# Fitting an antibody to a Neokomagataea monooxygenase

The antibody Fv studied here covers a patch of helices, strands and a connecting loop on an antibiotic biosynthesis monooxygenase from Neokomagataea, possibly one domain of the protein. All structures are modelled, and their effects on binding are predicted rather than measured.

Target sequence: MSHAVHVVAIIRVTPERAPELEAELARCLRDTRKEEGSVSYQISKDLEDIGRFTAVEEWASQAAFEAHLKAPHFQALAALSEKLEAKLDIMQLQPLDPAA

Starting antibody: VH: QVQLQESGPGLVKPSETLSLTCTVSGGSISSADYSWVRQPPGKGLEWIGYIDDDGKAYYNPSLKSRLTISVDMSKSQFSLTLSSATAADTAVYYCARGPAFLFFSDFAYWGQGTLVTVSS VL: DIVMTQSPLSLPVTPGEPASISCRSSQSLQPGGGLLRYAWYLQKPGQSPQLLIYLGSFQLSGVPDRFSGSGSGTDFTLKISRVEAEDVGVYYCMQGGNNQPTFGQGTRLEIK

Numbering is sequential along each chain. Antibody residues are marked VH or VL, and unmarked residues belong to the target.

## VH S31A+A32Q+F104Q and VL Q30R

VH Ser31 in CDR-H1 rests against Glu85, and VH Phe104 in CDR-H3 against Glu82. VH Ala32 and VL Gln30 make no lasting contact. Hypothetically, would these substitutions make binding worse or better?

Better, by prediction, and all are carried forward. The antibody shifts: VH Gln32 hydrogen-bonds to the Ala86 backbone, VH Gln104 to Asp89, and VL Arg30 forms a salt bridge with Glu66. VH Ala31 only grazes Lys87. The new polar pairings may help, but none can be credited individually.

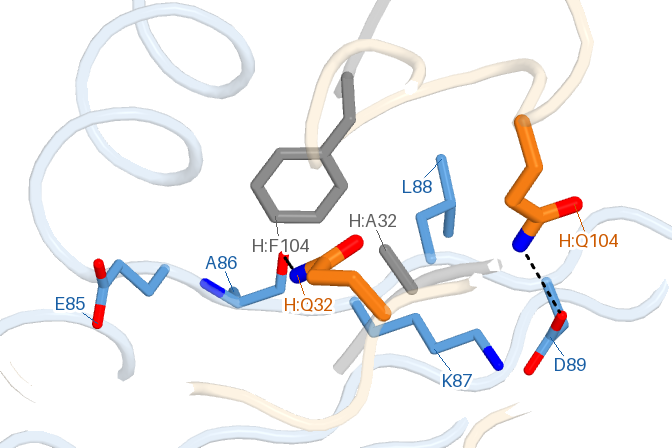
VH F104Q and A32Q near Ala86, Lys87 and Asp89, with the old binder overlaid on the new pose, old side chains gray, new ones orange and target residues blue. Only one of the repeated predictions is pictured each time, with dashes for its possible hydrogen bonds; a bond that most other predictions lack is treated as absent in the text.

## VH P99G+A100S

In CDR-H3, VH Pro99 brushes Glu82, while VH Ala100 makes backbone hydrogen bonds with Glu82 and Leu88. How would you describe this pair's impact on binding?

Positive, the prediction suggests, making this the best design so far. VH Gly99 loses contact, VH Ser100 lies against Glu82 and Glu85, and VH Gln104 now bonds to the Leu88 backbone. Exchanging rigid proline for glycine may let the loop settle more comfortably.

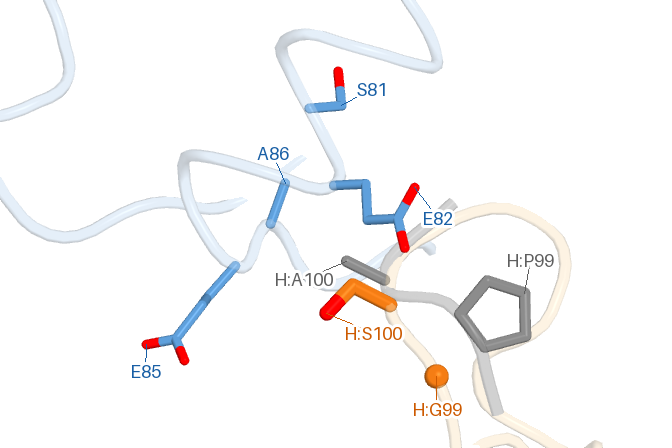
VH A100S and P99G beside Glu82 and Glu85.

## VL L35Q

VL Leu35 in CDR-L1 nestles against Phe65 and Ile90. Can I order this mutant without worrying about losing binding?

No, binding is predicted to drop, so leucine stays. Glutamine gains a hydrogen bond to the Ile90 backbone but loses Phe65. A polar amide probably suits this greasy patch less well.

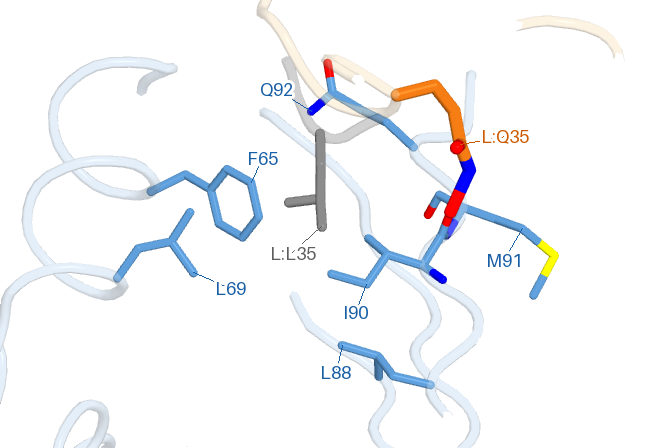
VL L35Q near Phe65 and Ile90.

## VH D54E+F101G

VH Asp54 in CDR-H2 has no regular partner. VH Phe101 in CDR-H3 sits among Ile11, Phe74, Ala78, Ser81 and Leu88, and bonds backbone to backbone with Ala86. Would this pair weaken or strengthen binding?

It is predicted to weaken it and is discarded. The antibody moves, VH Gly101 only skims Leu88 and Asp89, and VH Glu54 finds no partner. Emptying a largely hydrophobic pocket is the likelier cause.

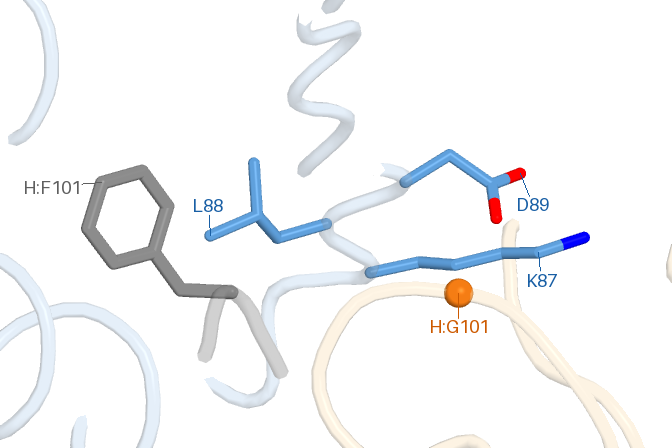
VH F101G near Leu88 and Asp89, with the old binder overlaid on the new pose.

## VH F101Y+Y109I

VH Phe101 fills that pocket, while VH Tyr109, at the end of CDR-H3, currently holds no steady contact. What impact would you expect on binding?

Negative, according to the model, so neither is kept. VH Tyr101 retains just a faint touch on Leu88, and VH Ile109 contacts nothing consistently. The pocket may not accommodate an added hydroxyl, although the second substitution could also contribute.

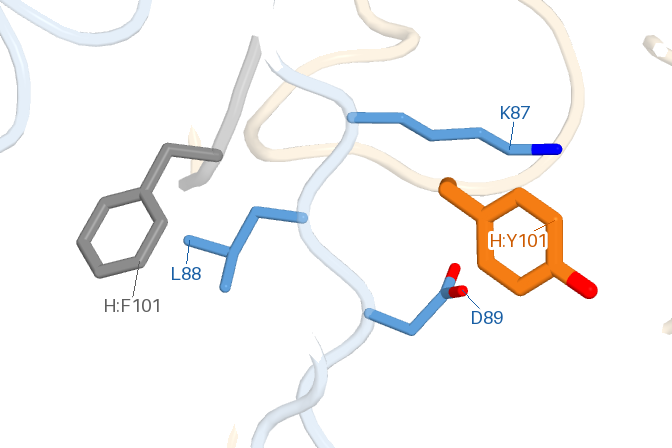
VH F101Y near Lys87, Leu88 and Asp89, with the old binder overlaid on the new pose.

## VH R97N

VH Arg97, at the base of CDR-H3, only brushes Glu85. Can I order this substitution without risking binding?

No, predicted binding falls sharply, and arginine stays. The mutant cannot be placed reliably on the target. So light a contact does not explain the loss; arginine may support the loop or offset the nearby acidic residues.

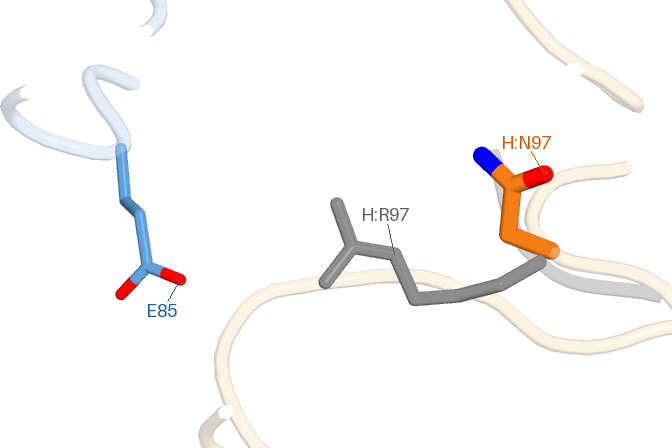
VH R97N near Glu85, with the mutant overlaid on the earlier pose.

## VH F103Q+Q104P and VL P31R

VH Phe103 leans on Glu82, VH Gln104 touches Leu88 and bonds to its backbone, and VL Pro31 grazes Gln62. Hypothetically, would this mutant bind worse or better?

Worse, in the model, and it is set aside. None of the new residues holds a contact. Proline cannot replace glutamine's hydrogen bond and may distort CDR-H3, though its share of the loss is unknown.

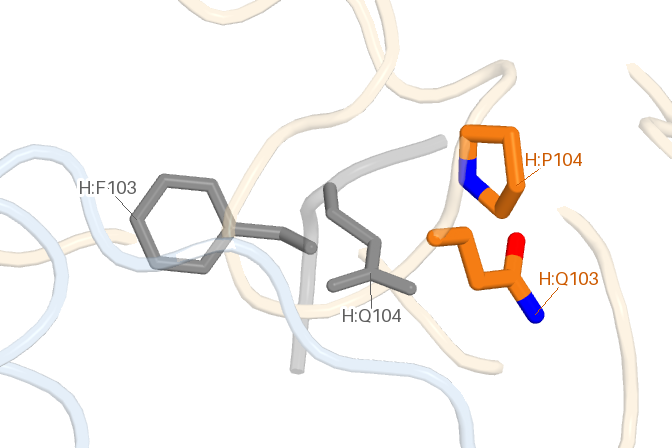
VH Q104P and F103Q, with the old binder overlaid on the new pose and no target residue close enough to draw.

## VH Q104I and VL P31S+L35F

VH Gln104 bonds to Leu88, VL Pro31 lightly meets Gln62, and VL Leu35 covers Phe65 and Ile90. How would you describe the impact on binding?

Likely negative, by prediction, so the mutant is dropped. VL Phe35 keeps both hydrophobic partners, but VH Ile104 and VL Ser31 lose theirs, and the bond between VH Phe101 and Ala86 disappears. Losing the glutamine amide is again a plausible cause.

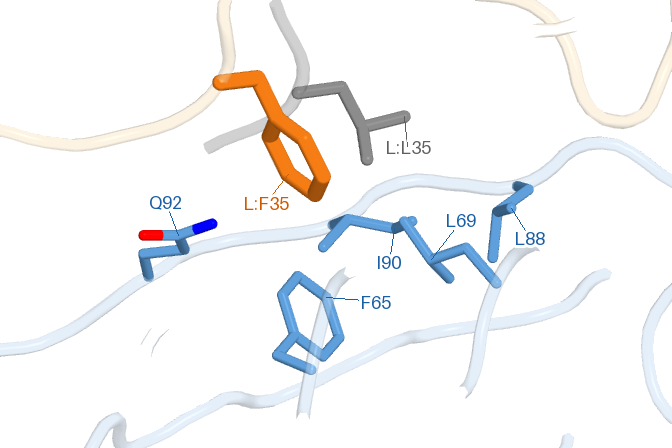
VL L35F beside Phe65 and Ile90.

## VH Y34L

VH Tyr34 in CDR-H1 makes no persistent contact with the target. Can I order this one without fear of losing binding?

Yes, predicted binding improves, and this becomes the best design so far. Leucine makes no contact either, so the interface offers no explanation. An indirect effect on loop packing is possible.

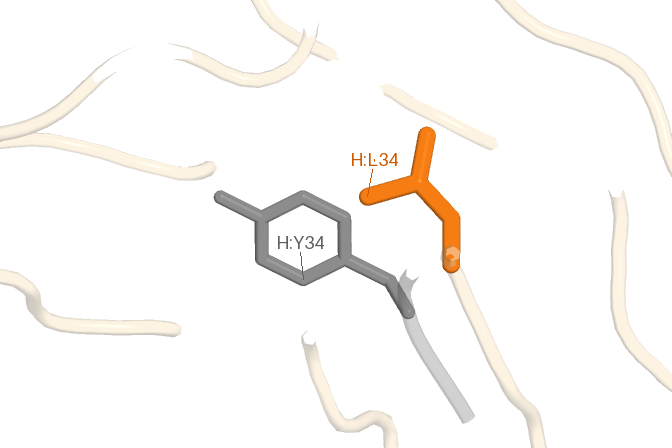
VH Y34L, with no target residue close enough to draw.

## VH Q32N and VL G33I+G34A+F58Y

VH Gln32 now lacks a steady partner. VL Gly33 bonds to the Met91 backbone, VL Gly34 skims Phe65 and Ile90 through Gln92, and VL Phe58 in CDR-L2 lies against Leu69 and Lys70. Would binding become worse or better?

Neither, the model predicts, and the best design so far stands. VH Asn32 stays unpaired, both glycine replacements lose contact, and VL Leu35 leaves Phe65. VL Tyr58 bonds to the Leu69 backbone. The contacts do not show why these losses cost so little.

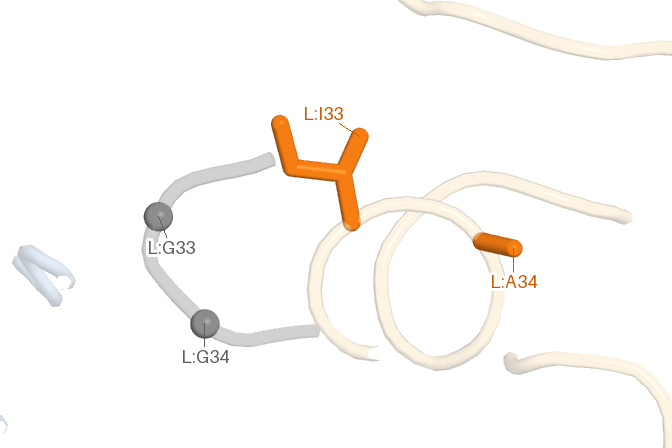
VL G34A and G33I, with the old binder overlaid on the new pose and no target residue close enough to draw.

## VH D53E+G99V+S100K+F101S

VH Asp53 in CDR-H2 forms salt bridges with Arg12 and Lys87. VH Gly99 is free of the target, VH Ser100 meets Glu85, and VH Phe101 occupies its pocket. How would you rate the effect on binding?

Strongly negative, by prediction, and nothing is kept. No dependable binding arrangement emerges. Rewriting consecutive CDR-H3 residues, including the pocket's aromatic ring, probably matters more than lengthening an acidic side chain.

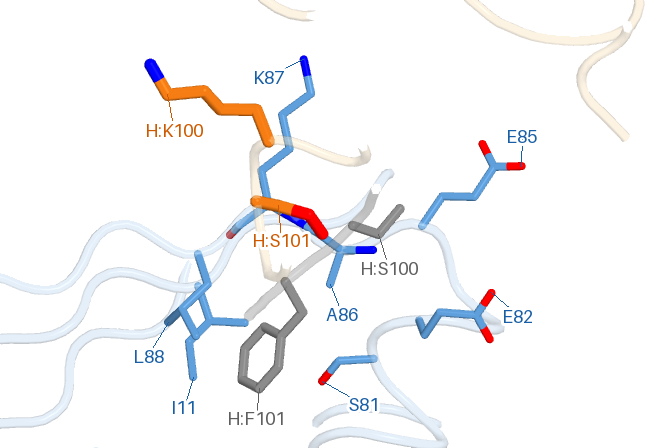
VH F101S and S100K near Ile11, Ser81, Glu85 and Leu88.

## VH G98N+Q104P and VL G33R+F58I

VH Gly98 has no partner, VH Gln104 and VL Gly33 bond to the target's backbone, and VL Phe58 covers Leu69 and Lys70. Can I order this combination and count on keeping binding?

No, modelled binding declines, so it is discarded. VL Ile58 preserves its contacts, but VL Arg33 trades Met91 for His3, and neither VH Asn98 nor VH Pro104 engages the target. Lost hydrogen bonds, including that of VH Phe101 to Ala86, may be responsible.

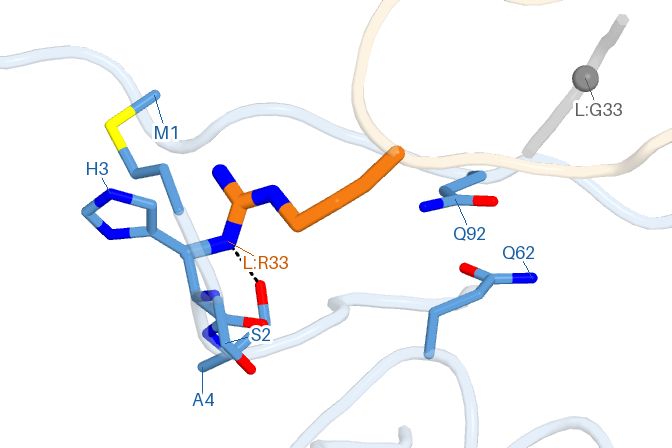
VL G33R near His3, Gln62 and Gln92, with the old binder overlaid on the new pose.

## VH F101G and VL G33N

VH Phe101 holds the pocket and the Ala86 backbone, while VL Gly33 pairs with Met91. Hypothetically, would this mutant bind worse or better?

Far worse, the model predicts, and it is not retained. VH Gly101 keeps the Ala86 bond but none of the ring's packing, and VL Asn33 merely brushes Gln92. The backbone bond apparently cannot compensate for the missing ring.

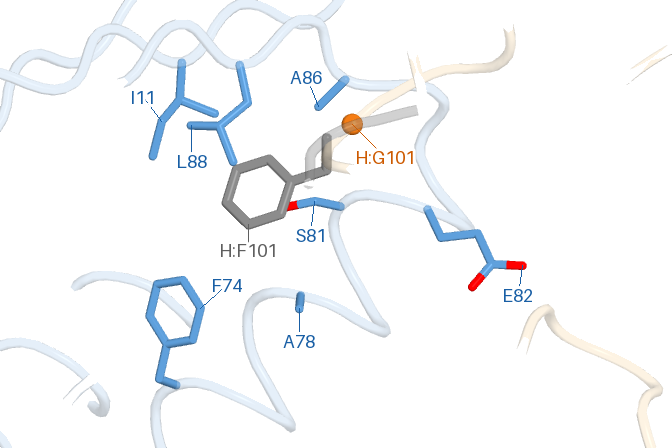
VH F101G amid Ile11, Phe74, Ala78 and Leu88.

## VH L102Y and VL L35Q

VH Leu102 in CDR-H3 presses against Phe74 and Ala78, and VL Leu35 against Phe65, Leu69 and Ile90. How would you describe the impact on binding?

Very negative, as predicted here, so both leucines stay. The antibody shifts, VH Tyr102 only grazes Glu82 and Leu88, and VL Gln35 loses contact. VL L35Q was already unfavorable alone, and disturbing another hydrophobic patch probably compounds the loss.

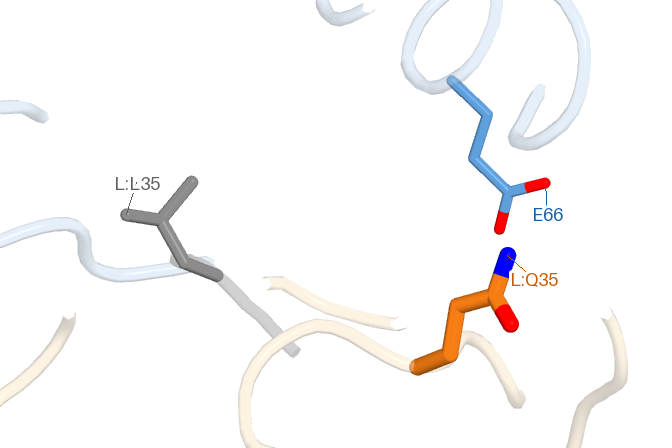
VL L35Q near Glu66, with the old binder overlaid on the new pose.

## VH D53E+F103L and VL G33N

VH Asp53 bridges Arg12 and Lys87, VH Phe103 rests on Glu82, and VL Gly33 bonds to Met91. Can I order these without worrying about binding?

Yes, binding is expected to improve, giving a new best design so far. VH Glu53 keeps both salt bridges, VH Leu103 skims Glu82, and VL Asn33 lightly touches Ile90 through Gln92. Glutamate's longer reach might help, but the contacts do not explain the gain. VH D53E and VL G33N appeared in earlier large losses, which now point more toward the accompanying substitutions.

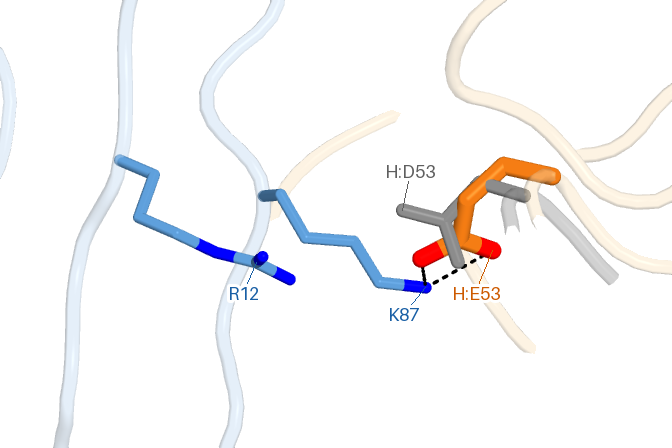
VH D53E beside Arg12 and Lys87.

## VL F58Y

VL Phe58 lies against Leu69 and Lys70. Would adding a hydroxyl make binding worse or better?

Worse, by prediction, so phenylalanine stays. Tyrosine bonds to the Leu69 backbone and reaches Gln75, but leaves Lys70, while VL Leu35 loses Phe65. The hydrogen bond may not repay the lost packing. In the earlier neutral mutant, other substitutions may have masked this cost.

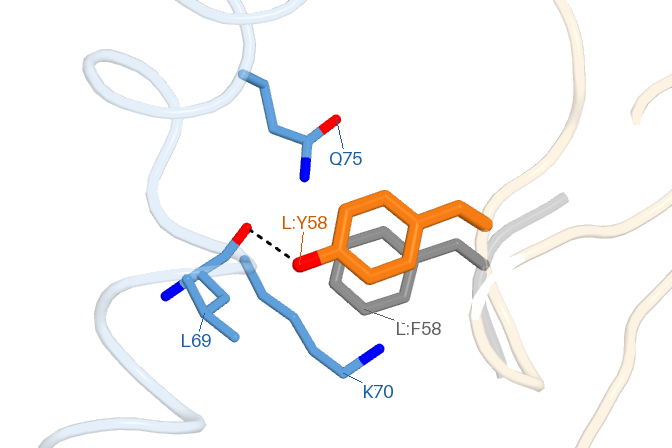
VL F58Y beside Leu69, Lys70 and Gln75.

## VH F101G+A108L

VH Phe101 sits in its pocket, and VH Ala108, further along CDR-H3, makes no steady contact. What impact would this pair have on binding?

A large negative one, the model suggests, and both are rejected. VH Gly101 keeps only the Ala86 bond, VH Leu108 just reaches Glu82, and VL contacts with Phe65 and Lys70 weaken. Although never replaced alone, the phenylalanine is the likely cause, since every mutant lacking it fares worse.

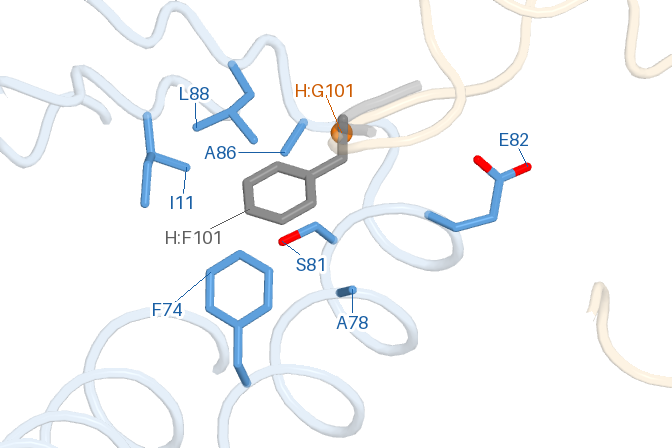
VH F101G near Ile11, Phe74, Ser81 and Leu88.

## What the target wants from a binder

The best design overall carries VH S31A+A32Q+Y34L+D53E+P99G+A100S+F103L+F104Q and VL Q30R+G33N. It has a confidently modelled interface and is predicted to bind far better than the starting antibody.

Final antibody: VH: QVQLQESGPGLVKPSETLSLTCTVSGGSISAQDLSWVRQPPGKGLEWIGYIDEDGKAYYNPSLKSRLTISVDMSKSQFSLTLSSATAADTAVYYCARGGSFLLQSDFAYWGQGTLVTVSS VL: DIVMTQSPLSLPVTPGEPASISCRSSQSLRPGNGLLRYAWYLQKPGQSPQLLIYLGSFQLSGVPDRFSGSGSGTDFTLKISRVEAEDVGVYYCMQGGNNQPTFGQGTRLEIK

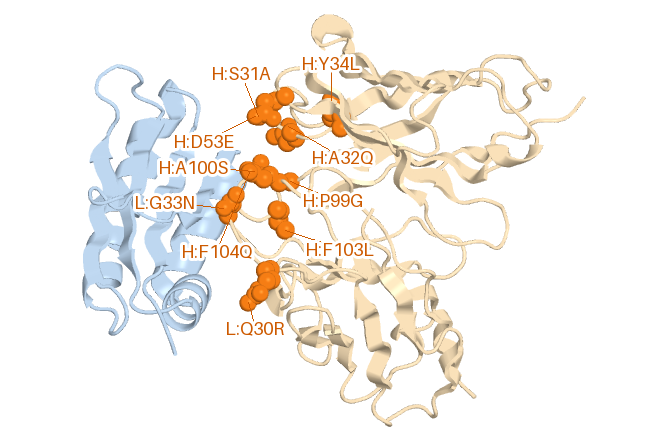
The final complex, with the target pale blue, the binder pale orange and side chains that differ from the start as orange spheres.

The predictions favor a hydrophobic core: VH Phe101 among Ile11, Phe74, Ala78, Ser81 and Leu88, with VH Leu102 against Phe74 and Ala78. Alongside it, VL Leu35 covers Phe65 and Ile90, and VL Phe58 covers Leu69 and Lys70.

Around that core, they favor an acidic residue at VH 53 for Arg12 and Lys87, glutamine at VH 104 for the Leu88 backbone, and small residues at VH 99 and 100. VH Arg97 appears important despite little direct contact.

They argue against removing the VH Phe101 ring, putting proline or isoleucine at VH 104, and trading hydrophobic packing for a hydrogen bond at VL 35 or 58.